Changing a minibinder against an oomycete La-type domain

A tyrosine on one of the target's helices lay against three side chains of the starting binder, at a site that also took in neighboring helices and a loop near the C-terminus. The target was the HTH La-type RNA-binding domain-containing protein from Oomycota, possibly just one domain of it. All structures here were modelled, and all binding outcomes were predicted rather than measured.

Target sequence: MAICSEFFLSPDNLVRDTFLRQHMDVDGYVPVAFVGSFQSVYSMHQDYPSLLAAMKTSTVLEFDEKNEKVRPADWKKWLWPTADGQYGVPRYIKVTDDASA

Starting binder, 84 residues: QSFKEKLIKIMEKVLKKLPKGSQAEINLKNMINFLKSMGLSYLQLAALYYIFEIAYIPYMSESDKKRIKRLYKKLVKKVEKENQ

In silico complex, binder last:
């Protein structure tokens, strides 16, 4: 049931999907809600908790469950260069980061 | 108006400026439809505010850029409060 999300974050899609790559953060993550908005993903998961549960079962995507973001396993090569010469956008919101020290 | 409705309003203004048939247009249409149809937490809305700003800031008026940044900051505070 996560197969649509797995396709969008697969090499077969990422080679052509510059828009998706442009939104991967410095750790390779995109928000689950962003992926969930894709029409084929939404058609499989009209209930957001169902989408989160499906992400949790994936063997090919790495899921940050607390922050509800997901990345492909071999994410580093897909990162998009930013204007400052770094790779990836600044990190998406973190709900709790008690290890910030 | 809700954070969701305010975001959609700005997204719809940007949508009019995008190249027809472009991936950016398709993705923004999908995000708008998703927002209209699904109940989302403040965390999820904040993520969509952030990705919208990153992806579409060149198409926004200066007042809408400021509004998006201000609304995002308010959402982050609500996310922090929700998780206490």
């Amino acid at each position: 049931m996560a197969i649509c999300s797995e396709f969008f974050l697969s090499p077969d899609n990422l080679v052509r999907d510059t828009f998706l790559r442009q939104h991967m953060d410095v750790d390779g993550y995109v928000p689950v809600a962003f992926v969930g908005s894709f029409q084929s993903v939404y058609s499989m998961h009209q209930d957001y908790p169902s989408l989160l549960a499906a992400m949790k079962t994936s063997t090919v995507l790495e899921f940050d469950e607390k922050n509800e973001k997901v990345r492909p396993a071999d994410w580093k090569k897909w990162l998009w260069p930013t204007a400052d010469g770094q790779y990836g956008v600044p990190r998406y919101i973190k709900v709790t980061d008690d290890a910030s020290a | 108006q809700s954070f969701k409705e305010k975001l959609i309003k700005i997204m719809e203004k940007v949508l009019k400026k995008l190249p027809k048939g472009s991936q950016a247009e398709i993705n923004l249409k999908n995000m708008i439809n998703f927002l209209k149809s699904m109940g989302l937490s403040y965390l999820q809305l904040a993520a969509l505010y952030y990705i919208f700003e990153i992806a579409y800031i060149p198409y926004m008026s200066e007042s809408d850029k400021k509004r998006i940044k201000r609304l995002y900051k308010k959402l982050v505070k609500k996310v922090e409060k929700e998780n206490q």

Each round changed the parent sequence, the best binder so far, and was compared with it.

Round 1. Q23I+V79F changed the binder's Gln23, which had no steady target contact, and Val79, which rested on target Ile93. Predicted binding was far weaker, and the parent sequence stayed. No reliable pose emerged. Phenylalanine may have been too bulky beside Ile93, but the two effects could not be separated.

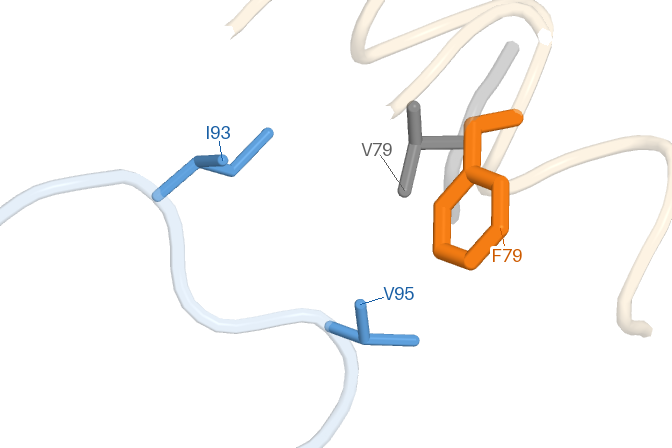
V79F overlaid on the parent's pose near target Ile93 and Val95, with the old side chain gray, the new one orange and target residues blue. Only one of the repeated predictions is pictured each time, with dashes for its possible hydrogen bonds; a bond that most other predictions lack is treated as absent in the text.

Round 2. Q23M+A24I+L43D replaced two binder residues without steady contacts, along with Leu43, which touched target Asn67, Glu68, Ile93 and Val95. The variant ranked far lower and was dropped. Its placement was uncertain, though aspartate would plausibly lose hydrophobic contact and repel Glu68.

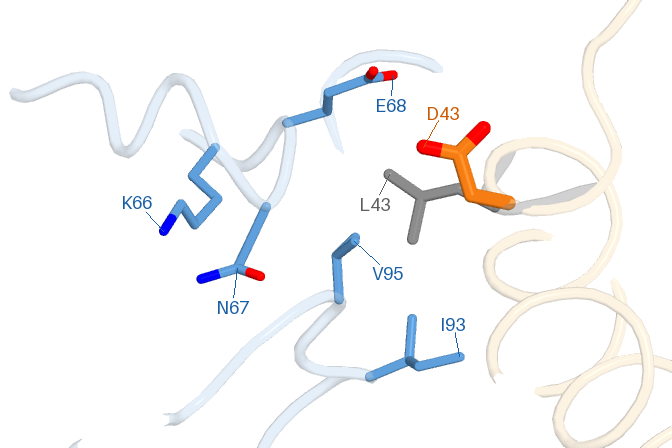
L43D overlaid on the parent's pose near target Asn67, Glu68, Ile93 and Val95.

Round 3. F34L+I51R changed the binder's Phe34, which lay against target Ala33, Gly36, Ser37 and Tyr42, and Ile51, which touched target His23, Pro31, Phe34 and Tyr92. The modelled interaction got much weaker, so neither was kept. In a different pose, Leu34 met His23, while Arg51 retained the other three partners of Ile51. Losing the ring or adding a long, charged side chain may have displaced the binder.

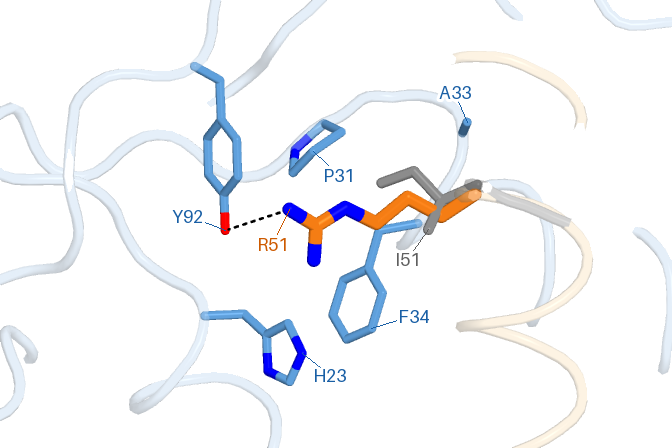
I51R near target His23, Pro31, Phe34 and Tyr92, with the parent overlaid on the new pose.

Round 4. L43M+A47F+L48H altered the binder's third helix at Leu43, at Ala47 beside target Pro31, and at Leu48 beside target Ala33. This was expected to be a far weaker binder and was discarded. It had no dependable pose, perhaps because a ring could not fit where alanine had sat.

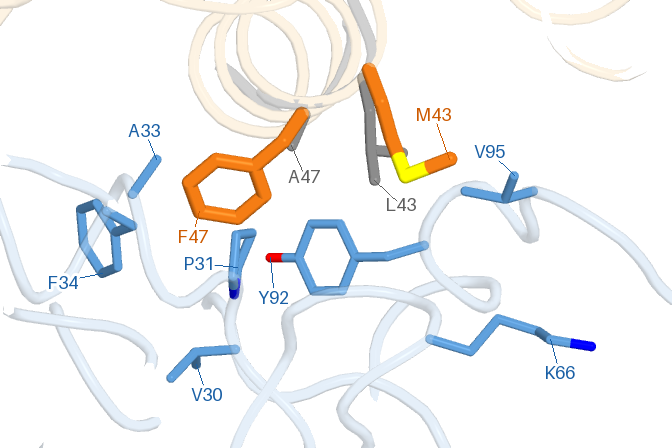
A47F and L43M overlaid on the parent's pose near target Pro31, Ala33, Tyr92 and Val95.

Round 5. N30V+F34Y+S37L involved the binder's second helix: Asn30 grazed target Ser37 and Gln39, while Phe34 and Ser37 touched target Tyr42, the serine with a hydrogen bond. The variant ranked much lower and was set aside. The model could not place it confidently, leaving the cause unresolved.

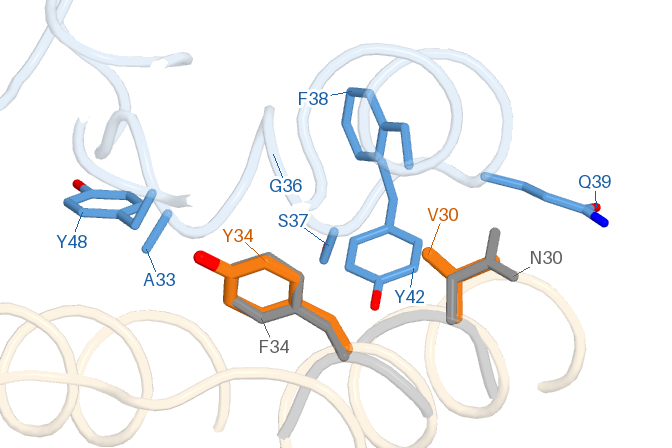
F34Y and N30V overlaid on the parent's pose near target Gly36, Ser37, Gln39 and Tyr42.

Round 6. L43P+Y50E replaced the binder's Leu43, beside target Glu68, and Tyr50, which touched target Pro90 and Tyr92 and hydrogen-bonded to the Pro90 backbone. The variant was predicted to bind far more weakly and was not kept. No trustworthy pose was found. Proline may have distorted the helix, or glutamate may have suited these nonpolar surroundings poorly.

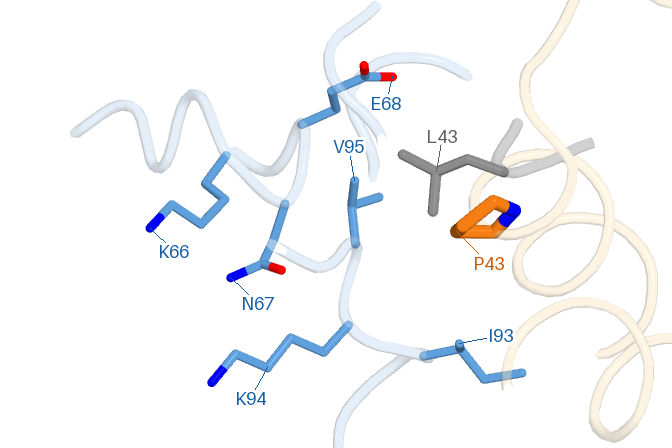
L43P near target Asn67, Glu68, Ile93 and Val95.

Round 7. A24F+L43E+I51V changed the binder's Ala24, without steady contacts, Leu43, beside target Glu68, and Ile51, beside target His23. Predicted binding was much weaker, and the parent sequence remained. The pose was uncertain, but repulsion from Glu68 was again a possible contributor.

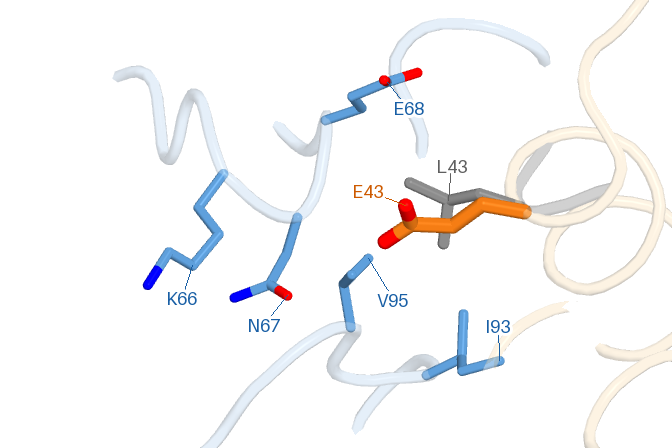
L43E overlaid on the parent's pose near target Asn67, Glu68, Ile93 and Val95.

Round 8. M31Y+L43R replaced the binder's Met31, which only brushed target Ser37, and Leu43, between target Glu68 and Ile93. The variant ranked far lower and was dropped, with no convincing pose. A charge opposite to that of Glu68 was not enough here, possibly because Ile93 and Val95 favored a compact, nonpolar partner.

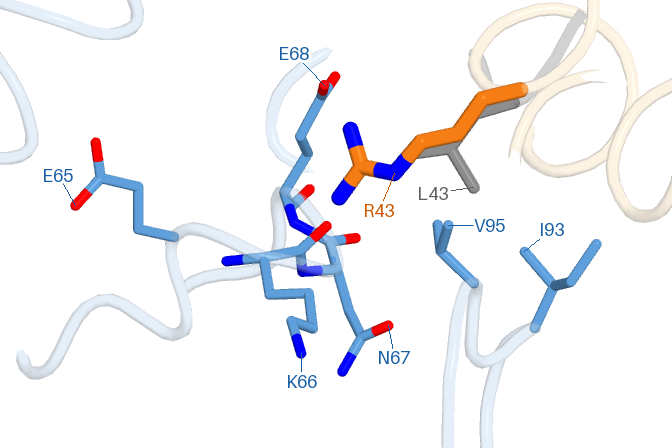
L43R overlaid on the parent's pose near target Asn67, Glu68, Ile93 and Val95.

Round 9. Q44A+A55S changed the binder's Gln44, which touched target Ala33 and Tyr48 and hydrogen-bonded to Glu68, and Ala55, which rested on target His23. The modelled interaction got stronger, and this became the parent sequence. Ala44 kept the Tyr48 contact, Ser55 hydrogen-bonded to His23, and binder Ser41 took over the bond to Glu68. A closer fit or the added hydroxyl could explain the gain.

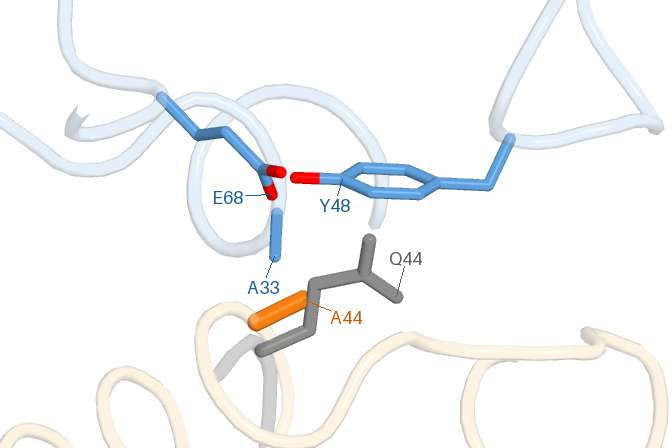
Q44A near target Ala33, Tyr48 and Glu68.

Round 10. M31Y+S37K+A44G changed the binder's Met31, near target Ser37, its Ser37, hydrogen-bonded to target Tyr42, and Ala44, against target Tyr48. The variant was predicted to bind more weakly and was discarded. Tyr31 reached target Phe34 and Ser37, and Lys37 lay against Tyr42 without the hydrogen bond. Gly44 scarcely met the target, so losing the methyl may have loosened both packing and helix.

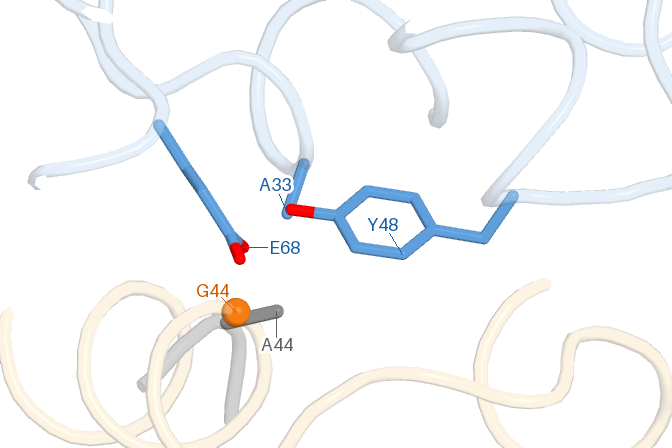
A44G near target Ala33, Tyr48 and Glu68.

Round 11. L43I+Y50Q replaced the binder's Leu43, which spanned target Asn67 to Val95, and Tyr50, which touched target Pro90 and Tyr92. The variant ranked higher, and both changes were carried forward. Ile43 held Asn67 and Glu68, Gln50 held Tyr92, and binder Ile54 gained contact with Tyr92. Both new residues had fewer partners, so contacts alone did not explain the gain.

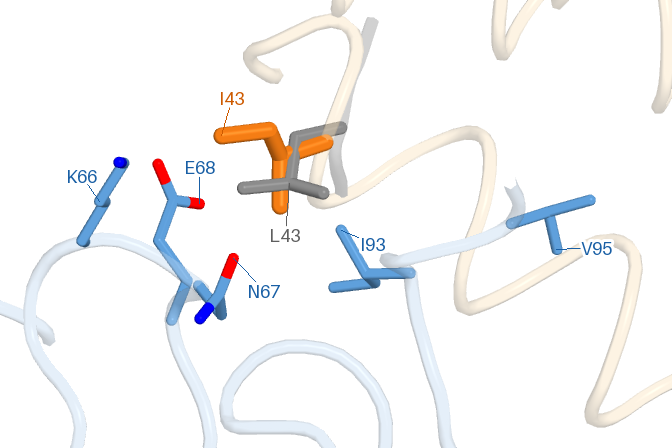
L43I near target Asn67, Glu68, Ile93 and Val95.

Round 12. N27R+S37K+I51S changed the binder's Asn27, against target Phe19, Ser37, bonded to target Tyr42, and Ile51, among target His23, Pro31, Phe34 and Tyr92. Predicted binding was stronger, making this the parent sequence. Arg27 and Lys37 kept their aromatic partners, while Ser51 packed only against target Phe34. Long, cationic side chains often suit aromatic rings, and serine may have eased crowding. S37K had also appeared in round 10, so its own contribution was unclear.

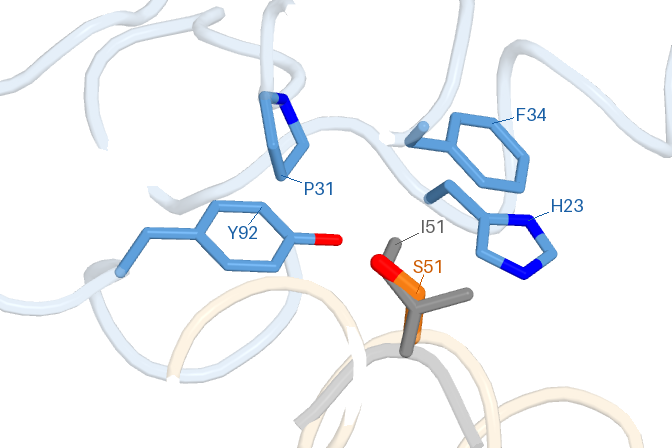
I51S near target His23, Pro31, Phe34 and Tyr92.

Round 13. R27Q+F34Y+A47L replaced the binder's Arg27, Phe34 and Ala47, whose target partners included Phe19, Tyr42 and Pro31, respectively. This was expected to be a much weaker binder and was not kept. In a different pose, Gln27 hydrogen-bonded to target Ser37 and Tyr34 to the target backbone at Gly36 and His45. Leu47 left Pro31 and only grazed Tyr92, suggesting that the new bonds did not offset a poorer fit.

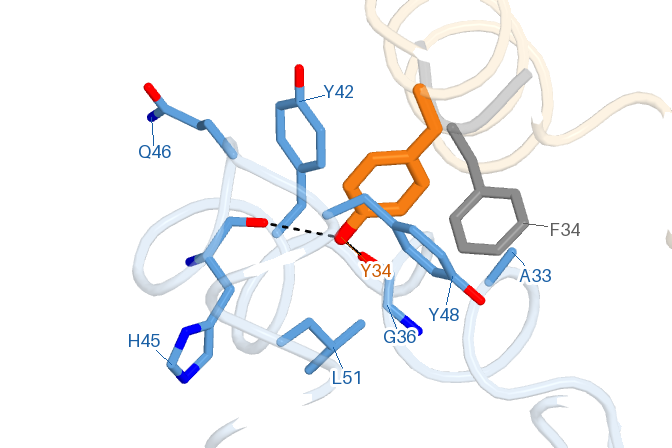
F34Y near target Gly36, Tyr42, His45 and Tyr48, with the parent overlaid on the new pose.

Round 14. L40Q+A44N+A46F changed the binder's Leu40 and Ala44, both against target Tyr48, and Ala46, against target Ile93. The variant ranked far lower and was dropped. All three new residues made only glancing contact. The pose shifted, bringing the binder's N-terminus to target Asp97 and Asp98 while binder Met38 lost target Tyr42 and Gln46. Extra bulk at the alanine positions may have pushed the surfaces apart.

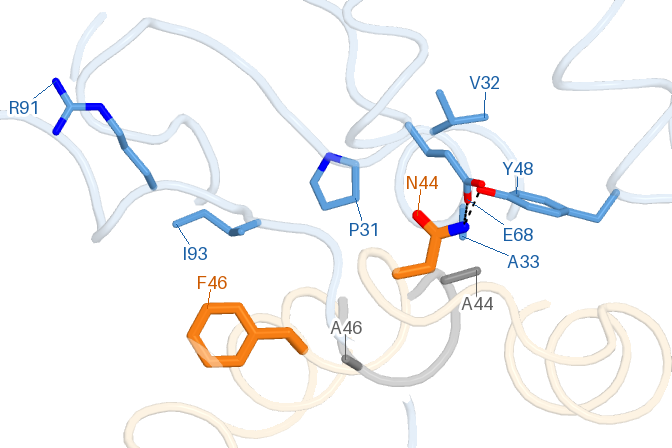
A44N and A46F near target Ala33, Tyr48, Glu68 and Ile93.

Round 15. R27Y+F34D replaced the binder's Arg27, on target Phe19, and Phe34, which lay across target Ala33, Gly36, Ser37 and Tyr42. The modelled interaction got far weaker, and the parent sequence stayed. No pose was credible. A short, charged aspartate was probably a poor substitute for the broad ring.

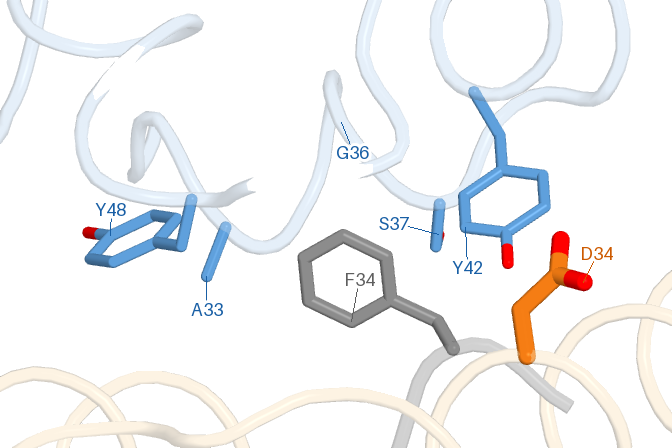
F34D overlaid on the parent's pose near target Ala33, Gly36, Ser37 and Tyr42.

Round 16. F34M+S41D+A44V changed the binder's Phe34, beside target Tyr42, Ser41, hydrogen-bonded to target Glu68, and Ala44, on target Tyr48. Predicted binding was much weaker, so none was retained. Met34 kept most of the ring's partners in a shifted pose, but Asp41 and Val44 had no steady contacts, and binder Ile43 lost target Asn67 and Glu68. Repulsion from Glu68 or crowding by valine may have opened this side.

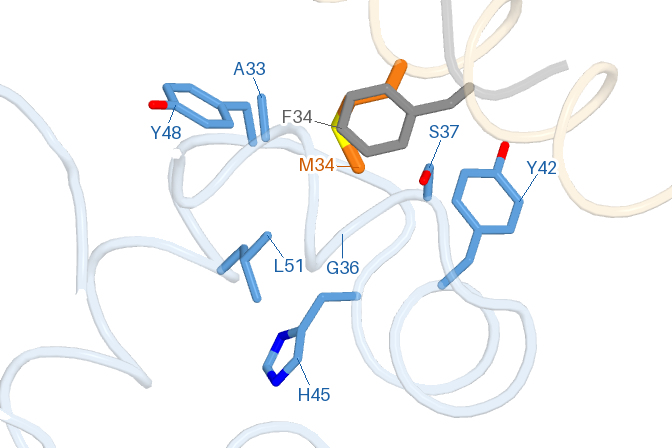
F34M near target Ala33, Gly36, Tyr42 and Tyr48.

Round 17. Y42H+E80K replaced the binder's Tyr42 and Glu80, neither in steady contact with the target. The variant was predicted to bind more tightly and became the parent sequence. His42 still had no steady partner, but Lys80 formed a salt bridge with target Asp97 and hydrogen-bonded to the backbone of target Lys94. Binder Ile43 and Val79 also gained target Lys94 and Val95, respectively. The charge reversal was the likelier cause, though it was not tested alone.

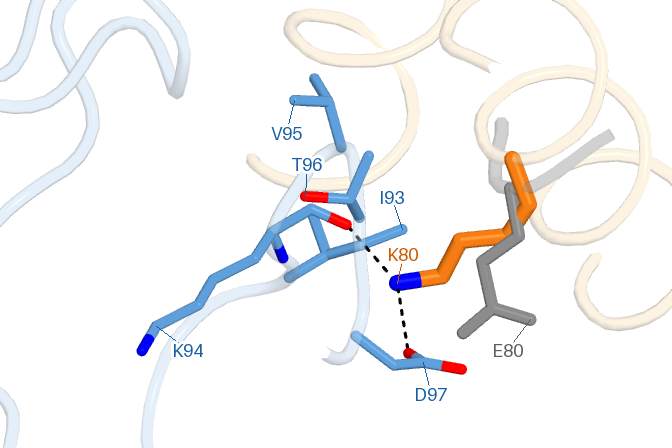
E80K near target Lys94, Val95 and Asp97.

The best design overall carried N27R+S37K+Y42H+L43I+Q44A+Y50Q+I51S+A55S+E80K. It ranked far higher than the starting binder, with a confidently modelled interface.

Final binder: QSFKEKLIKIMEKVLKKLPKGSQAEIRLKNMINFLKKMGLSHIALAALYQSFEISYIPYMSESDKKRIKRLYKKLVKKVKKENQ

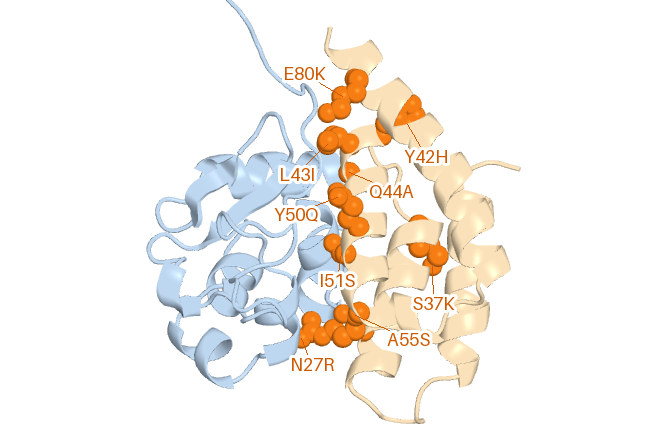
The final complex, with the target pale blue, the binder pale orange and side chains that differ from the start as orange spheres.

The predictions favored a close nonpolar fit edged with polar contacts, although no change was tested singly. Binder Phe34 and Met38 covered the region around target Tyr42, and every variant replacing that phenylalanine ranked far lower. Alanine suited binder positions 44, 46 and 47, facing target Tyr48, Ile93 and Pro31, while Leu40 and Leu48 met target Tyr48 and Ala33. Branched hydrophobic residues at binder positions 43, 54, 76 and 79 lined the target loop from Val89 to Val95.

Among polar residues, the models favored binder Ser41 at target Glu68, Ser51 and Ser55 near target His23, and Gln50 bonded to the backbone of target Ile93. They also accommodated binder Arg27 and Lys37 against target Phe19 and Tyr42, and favored Lys80 opposite target Asp97. They argued against acidic side chains near target Glu68, a charge or proline at binder position 43, and extra bulk at the three alanines.